Researcher: What surface of the target, a Pseudomonadota ribonuclease P protein component, does this 86-residue minibinder cover?

Target: MPKTLKFESLKGNSEFKKILSAKKVSSDLFTIYYANKETAPEINKIHISFVSAKKLGNAVKRNKIRRRLKMAARKAITEIDSFNNKYKYAVFAKSKIYDVDFNKIVQELGYKFGSLK

Starting binder: HEEEEEEEYEEAYEALLDILLEIAKLIIMIMKAKSISSKEKKKKLKKLEKRLDNVGDSLEFLDEDDAKKLEKIIKELKKAIKKIRQ

The two are predicted to dock like this:
């Protein structure tokens, strides 16, 4: 059966306080915060938010960054064998992401997600 | 449409501020505690410093004005911790 990943964003102050107090991994393009989910993971449901500051650009640029980052994450998660769905995630974009190819973003996300046991 | 992005940014900013306010409250409680040892106070304060460093690492994701506001709070809290520890 085809697999369609459902991304479900983090909601509310409590979720952001937990995730921002939790563990993180960084690259030149983004930082990923991750924390354990409170309930058992559901197949193909991924609890993840993509965040960017207004300083990253105008509305058009920020929407492009978020769209590219979300698409790259979807591809990376689909391609790796080791994605850990017991975590919830928040991905914060860095400005350098404007200047890199889509496949580089996919590669970096795949490496980072795959490194989280 | 940018409403979702702005909501998540504002939630992240408010969460960081609330973490700093919690740390401030905990510093005051440690300062006023009569029944914990100097060694235990030092251990608790070291954990709070690590939390402050974690918030500091997150400032790079904030707009400049927001980052400056939180950085000032972080510096004051670190100063308070140093005074209690001496």
């Amino acid at each position: 059966m085809p697999k369609t990943l459902k991304f479900e964003s983090l909601k509310g102050n409590s979720e952001f306080k937990k995730i921002l107090s939790a563990k993180k991994v960084s690259s030149d393009l983004f930082t990923i915060y991750y924390a354990n989910k409170e309930t058992a993971p559901e197949i193909n449901k991924i609890h993840i938010s993509f965040v960017s500051a207004k300083k990253l650009g105008n509305a058009v640029k920020r929407n492009k960054i978020r769209r590219r980052l979300k698409m790259a994450a979807r591809k990376a998660i689909t391609e790796i064998d080791s994605f850990n769905n017991k975590y919830k995630y928040a991905v914060f974009a860095k400005s350098k992401i404007y200047d890199v190819d889509f496949n580089k973003i996919v590669q970096e996300l795949g490496y980072k997600f795959g490194s989280l046991k | 449409h940018e409403e979702e992005e702005e909501e998540e940014y504002e939630e992240a900013y408010e969460a960081l501020l609330d973490i700093l306010l919690e740390i401030a409250k905990l510093i005051i409680m440690i300062m006023k505690a009569k029944s914990i040892s100097s060694k235990e106070k030092k251990k608790k304060l070291k954990k709070l410093e690590k939390r402050l460093d974690n918030v500091g690492d997150s400032l790079e994701f904030l707009d400049e004005d927001d980052a400056k506001k939180l950085e000032k709070i972080i510096k004051e809290l670190k100063k308070a911790i140093k005074k209690i520890r001496q």

Modeller: Two binder helices and a loop cover a patch with a hydrophobic centre, the target's Phe16, Leu20, Tyr33 and Phe92, and a rim rich in lysine and arginine. All structures and changes in binding here are computed, not measured. Each mutant is compared with the parent sequence, the best design so far.

Researcher: Estimate the effect on the binder of aspartate in place of Glu11, histidine in place of Glu14 and arginine in place of Ala15.

Modeller: Binding is likely much impaired, and no reliable pose emerges. In the parent's first helix, Glu11 hydrogen-bonds to the backbone of target Gly12 and Asn13, Glu14 grazes that asparagine, and Ala15 rests on target Phe16 and Lys17. Aspartate may fall short, or arginine may crowd a tight, positive site.

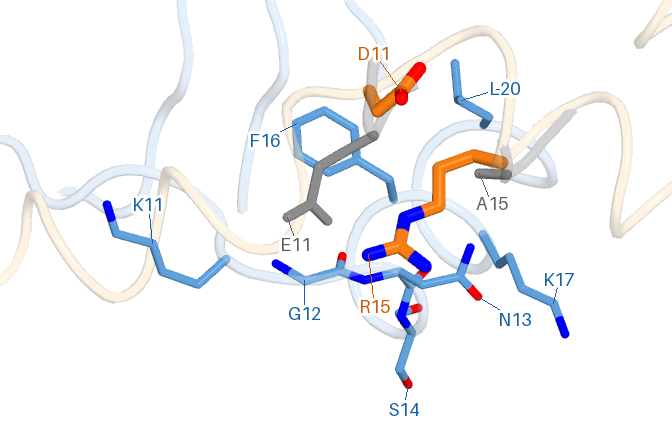
Arginine in place of Ala15 and aspartate in place of Glu11, overlaid on the parent's pose near target Gly12, Asn13, Phe16 and Lys17, with old side chains gray, new ones orange and target residues blue. The close-ups each come from a single predicted structure, whose polar contacts are dashed; the text counts only contacts that most of the models share.

Researcher: Characterise methionine in place of Leu16, phenylalanine in place of Leu62 and histidine in place of Asp63.

Modeller: The prediction is strongly unfavourable, with no dependable pose. Leu16 normally meets target Leu20, while the loop residues Leu62 and Asp63 hydrogen-bond to target Lys55, and Asp63 also to the Lys54 backbone. Losing an acid beside two lysines is one plausible cause.

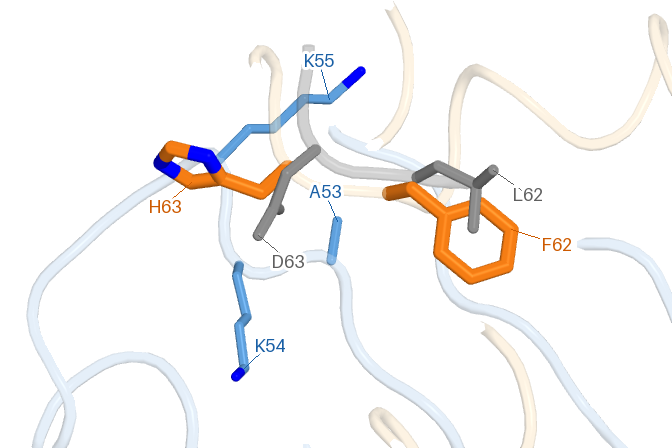
Histidine in place of Asp63 and phenylalanine in place of Leu62, by target Lys54 and Lys55.

Researcher: Gain, loss or no change from leucine in place of Phe61 and glycine in place of Asp63?

Modeller: A predicted loss. Phe61, in the second helix, lies against target Thr31, Tyr33, Phe92 and Lys94; the smaller leucine keeps only the two aromatics. Glycine makes no lasting contact, and Leu62 loses its backbone bond to target Lys55. A new salt bridge from binder Glu10 to target Lys54 apparently cannot compensate.

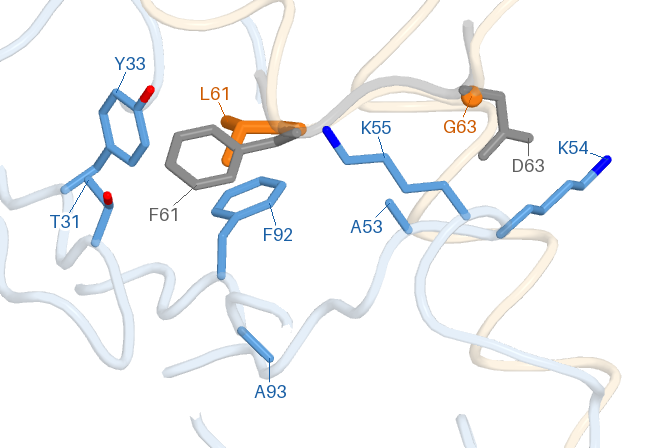
Leucine in place of Phe61 and glycine in place of Asp63, with target Tyr33, Lys54, Lys55 and Phe92.

Researcher: Do glutamine in place of Glu8, asparagine in place of Arg51 and phenylalanine in place of Asp57 compromise binding?

Modeller: No, they are a predicted improvement, and this becomes the parent sequence. Gln8 keeps the contacts with target Phe16 and Ser49 and adds a hydrogen bond to the backbone of target Leu10, plausibly because an amide can donate where a carboxylate cannot. Phe57 trades a salt bridge with target Lys24 for packing against Lys24 and Thr31. Position 51 makes no stable contact either way. The credit cannot be divided.

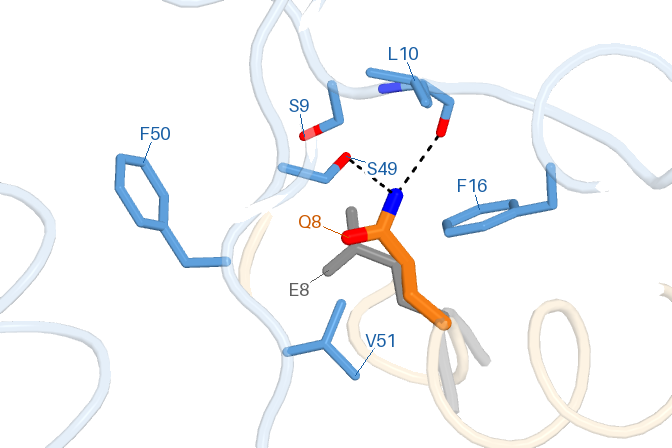
Glutamine in place of Glu8, near target Leu10, Phe16 and Ser49.

Researcher: How do methionine in place of Glu2 and serine in place of Asp63 affect the bound state?

Modeller: It is predicted to be greatly destabilised. Met2 finds target Ala59 and Val60, where glutamate had no steady partner, but Ser63 only brushes target Lys54. The loop's hydrogen bonds to target Lys54 and Lys55 disappear, probably outweighing the new packing.

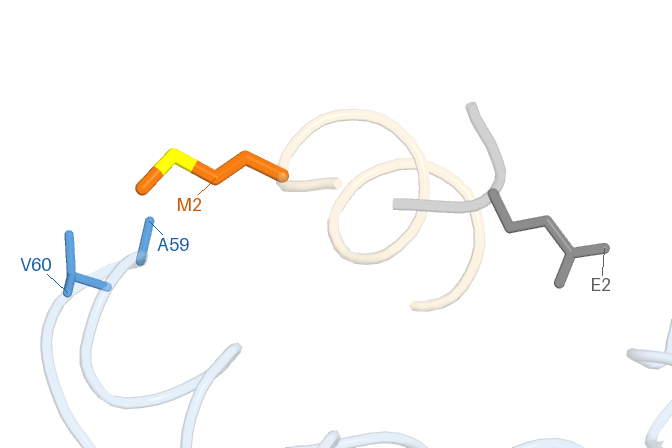
Methionine in place of Glu2, by target Ala59 and Val60, with the old binder overlaid on the new pose.

Researcher: State how isoleucine in place of Gln8, aspartate in place of Glu14 and isoleucine in place of Leu16 alter the interaction.

Modeller: It is sharply diminished in the prediction, leaving no trustworthy pose. Isoleucine cannot reproduce Gln8's hydrogen bonds to target Leu10 and Ser49. Branching near the backbone at position 16 might also spoil the fit against target Leu20.

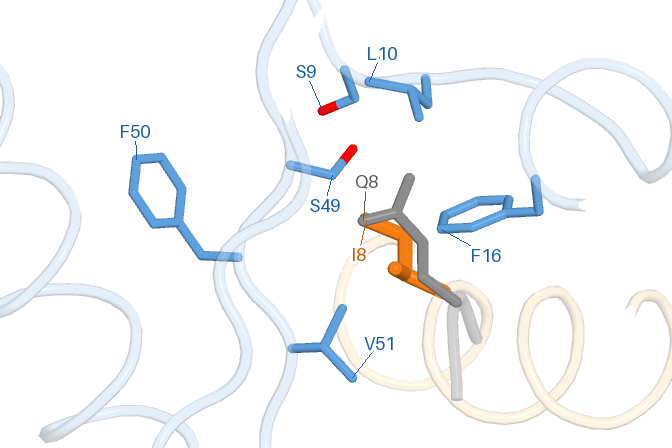
Isoleucine in place of Gln8, near target Leu10, Phe16 and Ser49.

Researcher: Would serine in place of Asn54 and tyrosine in place of Phe61 improve, impair or maintain binding?

Modeller: They likely impair it. Position 54 only skims the target with either residue. Tyr61 gains a hydrogen bond to target Thr31 but stops packing against Tyr33, so the hydroxyl may pull the ring from a better seat.

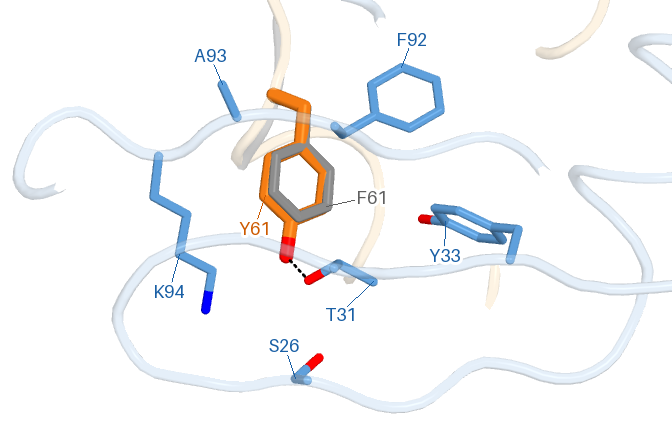
Tyrosine in place of Phe61, among target Thr31, Tyr33, Phe92 and Lys94.

Researcher: Characterise phenylalanine in place of Tyr9 and methionine in place of Ile19.

Modeller: Strongly unfavourable, by prediction, and the binder has no convincing placement. In the parent's first helix, Tyr9 leans on target Ala53 and Ile19 on target Lys17. Both mutations are conservative, and these contacts don't explain so large an effect.

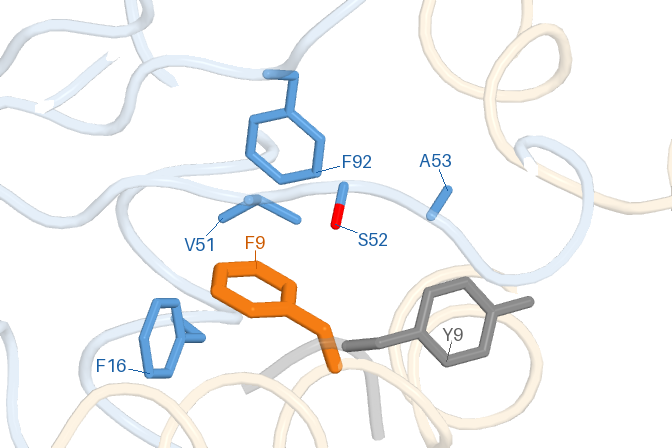
Phenylalanine in place of Tyr9, near target Val51, Ser52 and Ala53.

Researcher: Gain, loss or no change from glutamate in place of Leu62 and lysine in place of Asp63?

Modeller: A large predicted loss, without a reliable pose. Lys63 reverses the charge of the residue that holds target Lys54 and Lys55, which could repel them, and an acid at neighbouring position 62 offers no rescue.

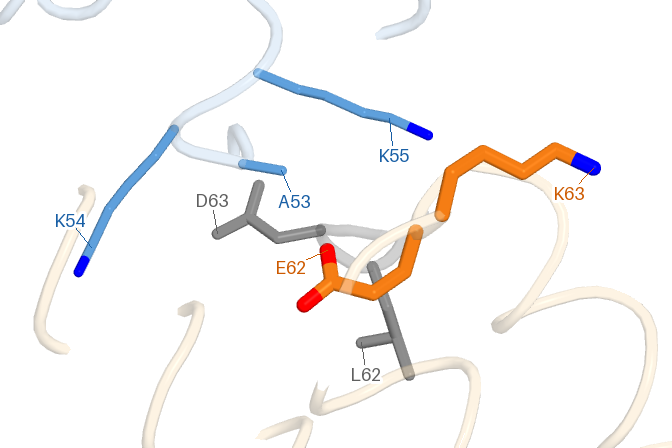
Lysine in place of Asp63 and glutamate in place of Leu62, overlaid on the parent's pose by target Lys54 and Lys55.

Researcher: Do glycine in place of Ala15 and glutamate in place of Phe57 compromise binding?

Modeller: No, the prediction improves, and both enter the parent sequence. Glu57 gives up ring packing and restores the salt bridge to target Lys24. Gly15 makes only light contact with target Phe16 and Lys17, but binder Glu14, Ile19 and Glu22 gain packing against target Asn13, Ser21 and Lys17 respectively. Removing the methyl may let the helix settle closer, though neither mutation is isolated.

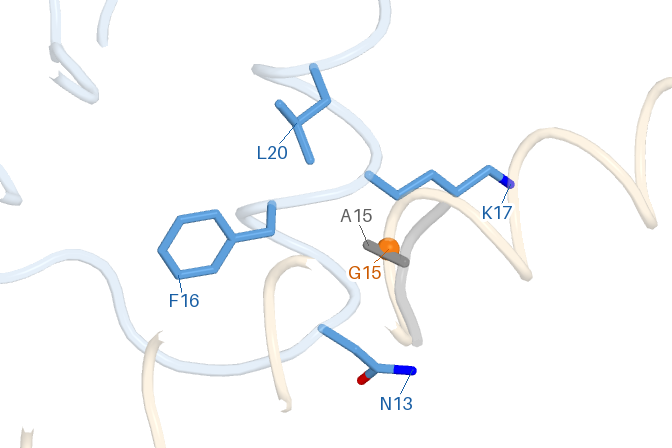
Glycine in place of Ala15, facing target Asn13, Phe16 and Lys17.

Researcher: What do threonine in place of Gln8 and tyrosine in place of Glu57 do to the bound state?

Modeller: It is predicted to be destabilised. Thr8 still touches target Phe16 but seems too short to hydrogen-bond to Leu10 and Ser49. Tyr57 gives up the salt bridge and scarcely reaches target Lys24.

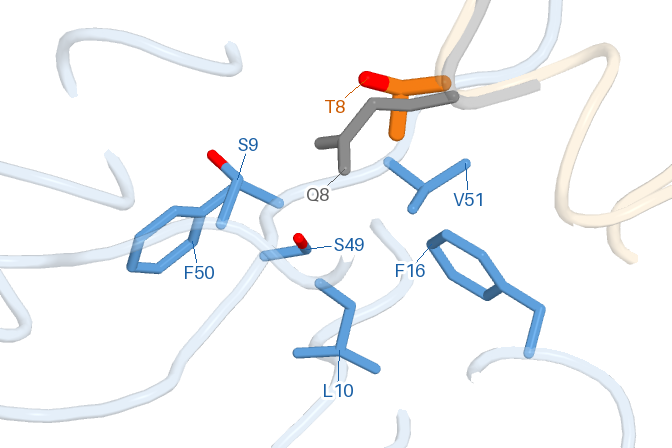
Threonine in place of Gln8, near target Leu10, Phe16 and Ser49.

Researcher: State how valine in place of Glu5, arginine in place of Glu60 and alanine in place of Leu62 alter the interaction.

Modeller: The modelled interaction is diminished. Val5 only grazes target Arg66, where glutamate packed. Arg60 loses the salt bridge to target Lys94, and binder Phe61 slips off target Tyr33. Positions 60 and 62 keep their backbone bonds to target Lys55, which need no particular side chain. Removing two acids from a positive rim is a plausible cost.

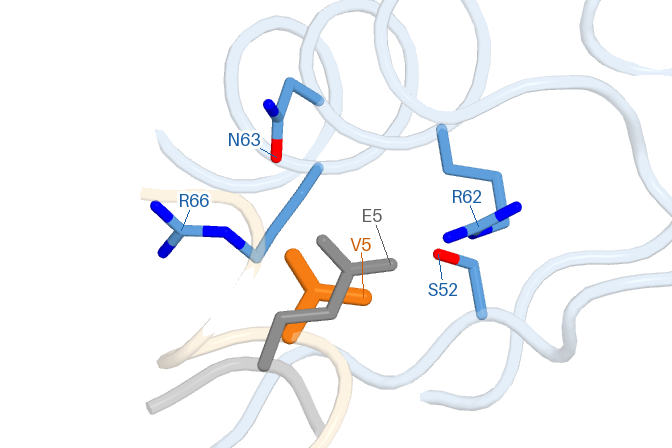
Valine in place of Glu5, near target Ser52, Arg62, Asn63 and Arg66.

Researcher: Estimate the effect of asparagine in place of Glu14 and phenylalanine in place of Asp18.

Modeller: Binding likely improves, making this the parent sequence. Phe18 loses aspartate's hydrogen bond to target Asn13 but lies against both Asn13 and Lys17, whose long aliphatic stem suits a ring. Asn14 now supplies a hydrogen bond to target Asn13, so the two may work as a pair. Binder Glu5 also gains contacts with target Ser52 and Arg62.

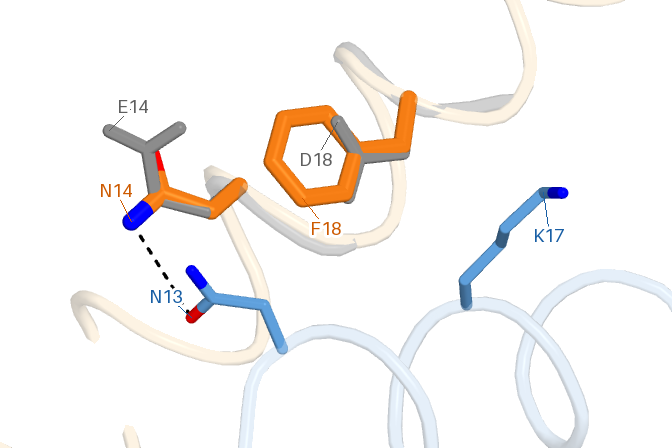
Phenylalanine in place of Asp18 and asparagine in place of Glu14, with target Asn13 and Lys17.

Researcher: Characterise isoleucine in place of Glu2 and glutamine in place of Asp63.

Modeller: The predicted effect is unfavourable. Ile2 packs more fully on target Ala59. Gln63 still touches target Lys54 but loses aspartate's backbone hydrogen bonds, and Leu62 releases target Lys55. Polarity alone seems insufficient at position 63.

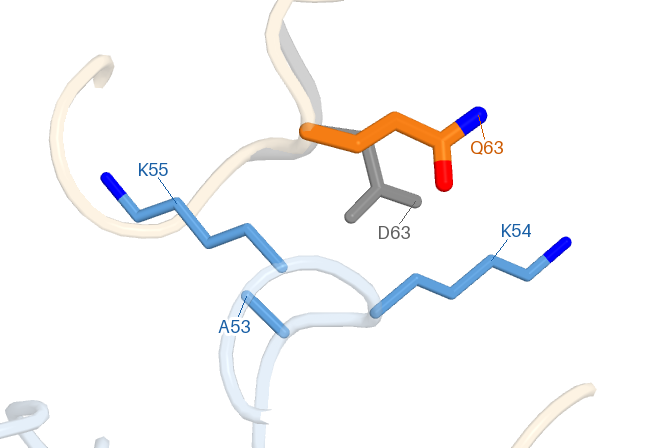
Glutamine in place of Asp63, by target Ala53, Lys54 and Lys55.

Researcher: Gain, loss or no change from methionine in place of Glu6 and glutamine in place of Phe61?

Modeller: Essentially no predicted change, so the parent sequence stays. Met6 packs against target Lys54, which glutamate hardly reached. Gln61 keeps packing on target Tyr33 and Phe92 and hydrogen-bonds to Thr31 and Tyr33, perhaps making up for the missing ring.

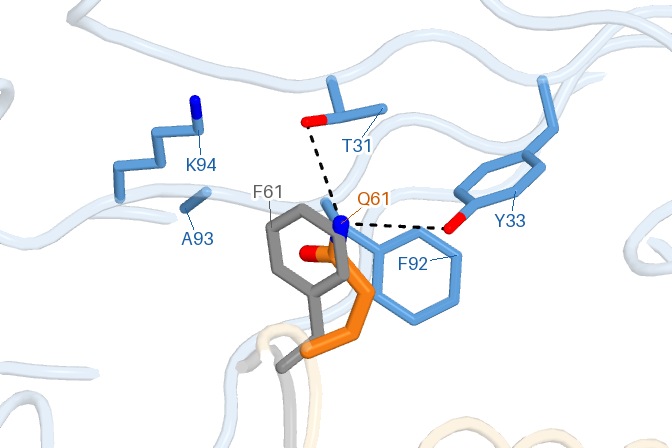
Glutamine in place of Phe61, among target Thr31, Tyr33 and Phe92.

Researcher: Do tyrosine in place of Ile19 and tryptophan in place of Phe61 compromise binding?

Modeller: No, they roughly match the parent sequence in the prediction, without replacing it. Tyr19 keeps target Ser21 but loses Lys17 and Leu20. Trp61 leaves target Thr31 and Lys94, reaches Leu20 and hydrogen-bonds to Tyr33. Gains and losses appear to cancel.

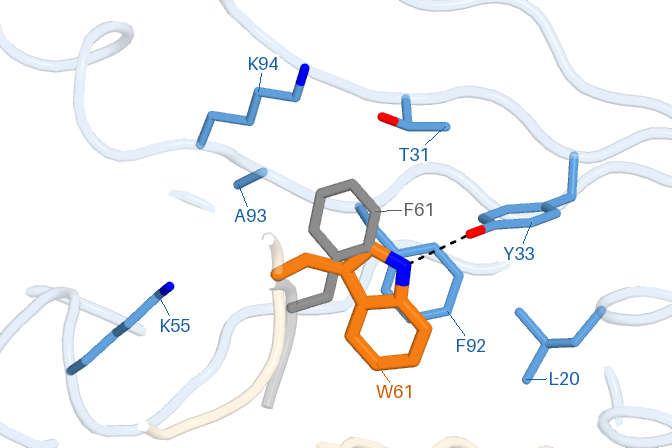
Tryptophan in place of Phe61, among target Leu20, Tyr33 and Phe92.

Researcher: How do valine in place of Glu22 and arginine in place of Ser58 affect the bound state?

Modeller: It is heavily destabilised in the model. Val22 forfeits the salt bridge to target Lys17. Arg58 replaces serine's hydrogen bond to target Tyr33 with bonds to the backbone of target Leu20 and Ala22, but brings positive charge close to target Lys24. Binder Glu60 also loses its salt bridge to target Lys94. Poorer charge matching probably dominates.

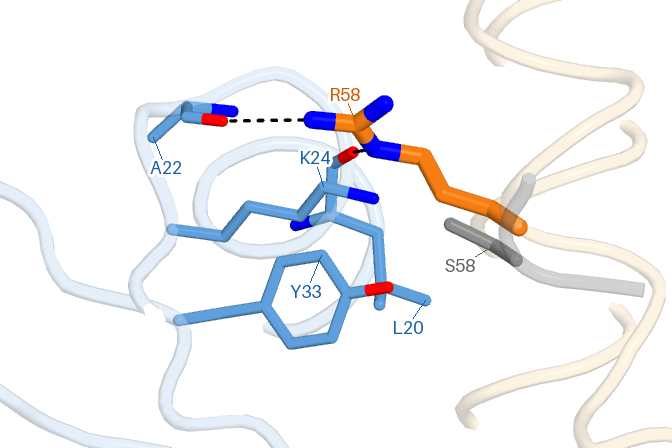
Arginine in place of Ser58, near target Leu20, Ala22, Lys24 and Tyr33.

Researcher: State how alanine in place of Gly15, glycine in place of Phe18 and tyrosine in place of Phe61 alter the interaction.

Modeller: It is expected to be greatly diminished. Ala15 regains packing on target Phe16 and Lys17, but Gly18 loses most of the ring's contact, and Asn14 loses its hydrogen bond to target Asn13. Tyr61 hydrogen-bonds to target Thr31 while keeping Tyr33 this time, so the trouble may lie in the first helix.

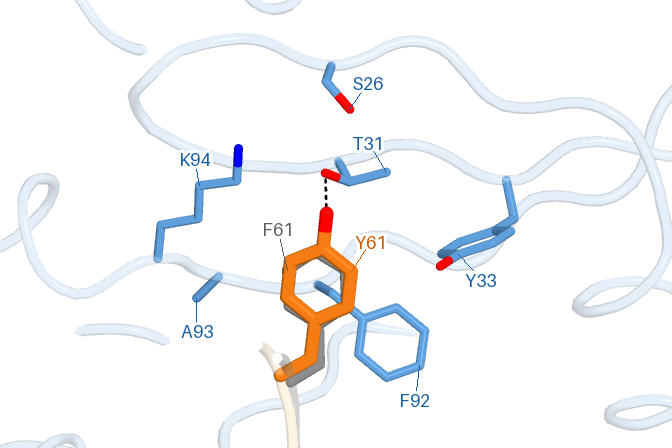
Tyrosine in place of Phe61, with target Thr31, Tyr33, Phe92 and Lys94.

Researcher: Would asparagine in place of His1 and alanine in place of Asp63 improve, impair or maintain binding?

Modeller: They likely impair it. His1 had only a glancing contact with target Arg66 to lose. Ala63 has no lasting partner, and Leu62 again releases target Lys55, which points to the missing aspartate.

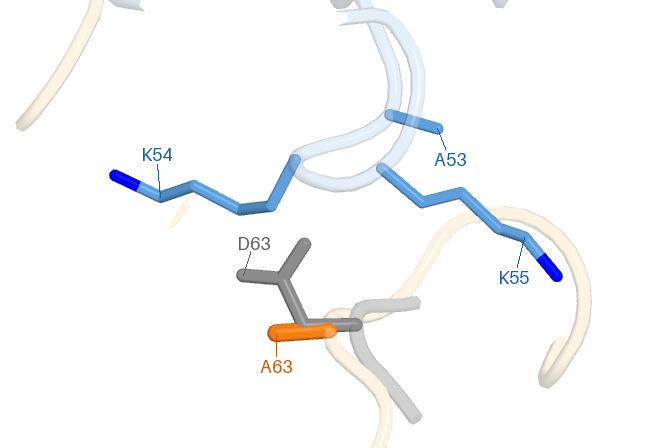
Alanine in place of Asp63, by target Ala53, Lys54 and Lys55.

Researcher: Which design is best overall?

Modeller: The parent sequence carrying Gln8, Asn14, Gly15, Phe18, Asn51 and Glu57. It is predicted to bind far better than the start, with a confidently modelled interface.

Final binder: HEEEEEEQYEEAYNGLLFILLEIAKLIIMIMKAKSISSKEKKKKLKKLEKNLDNVGESLEFLDEDDAKKLEKIIKELKKAIKKIRQ

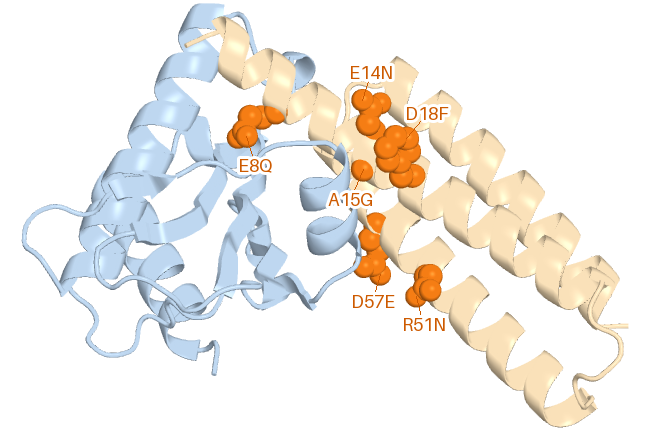
The final complex, with the target pale blue, the binder pale orange and side chains that differ from the start as orange spheres.

Researcher: What does this target want from a binder?

Modeller: The predictions favour acids around the rim: binder Glu5 by target Arg62 and Arg66, Glu22 by Lys17, Glu57 by Lys24 and Glu60 by Lys94. Binder Asp63, holding the backbone of target Lys54 and Lys55, has the most consistent support, since every mutant replacing it is predicted to bind worse.

On the binder's first helix they favour a long hydrogen-bonding amide at 8, minimal bulk at 15, and asparagine at 14 paired with a ring at 18, while Tyr9, Glu11, Ala12, Leu16 and Ile19 are retained. Binder position 61 should cover target Tyr33 and Phe92; phenylalanine does, and glutamine or tryptophan appears tolerated.

They disfavour positive side chains near the target's lysines, and hydrophobic additions that come with the loss of the loop's hydrogen bonds. Because the mutations always come in groups, each single-position preference remains an inference.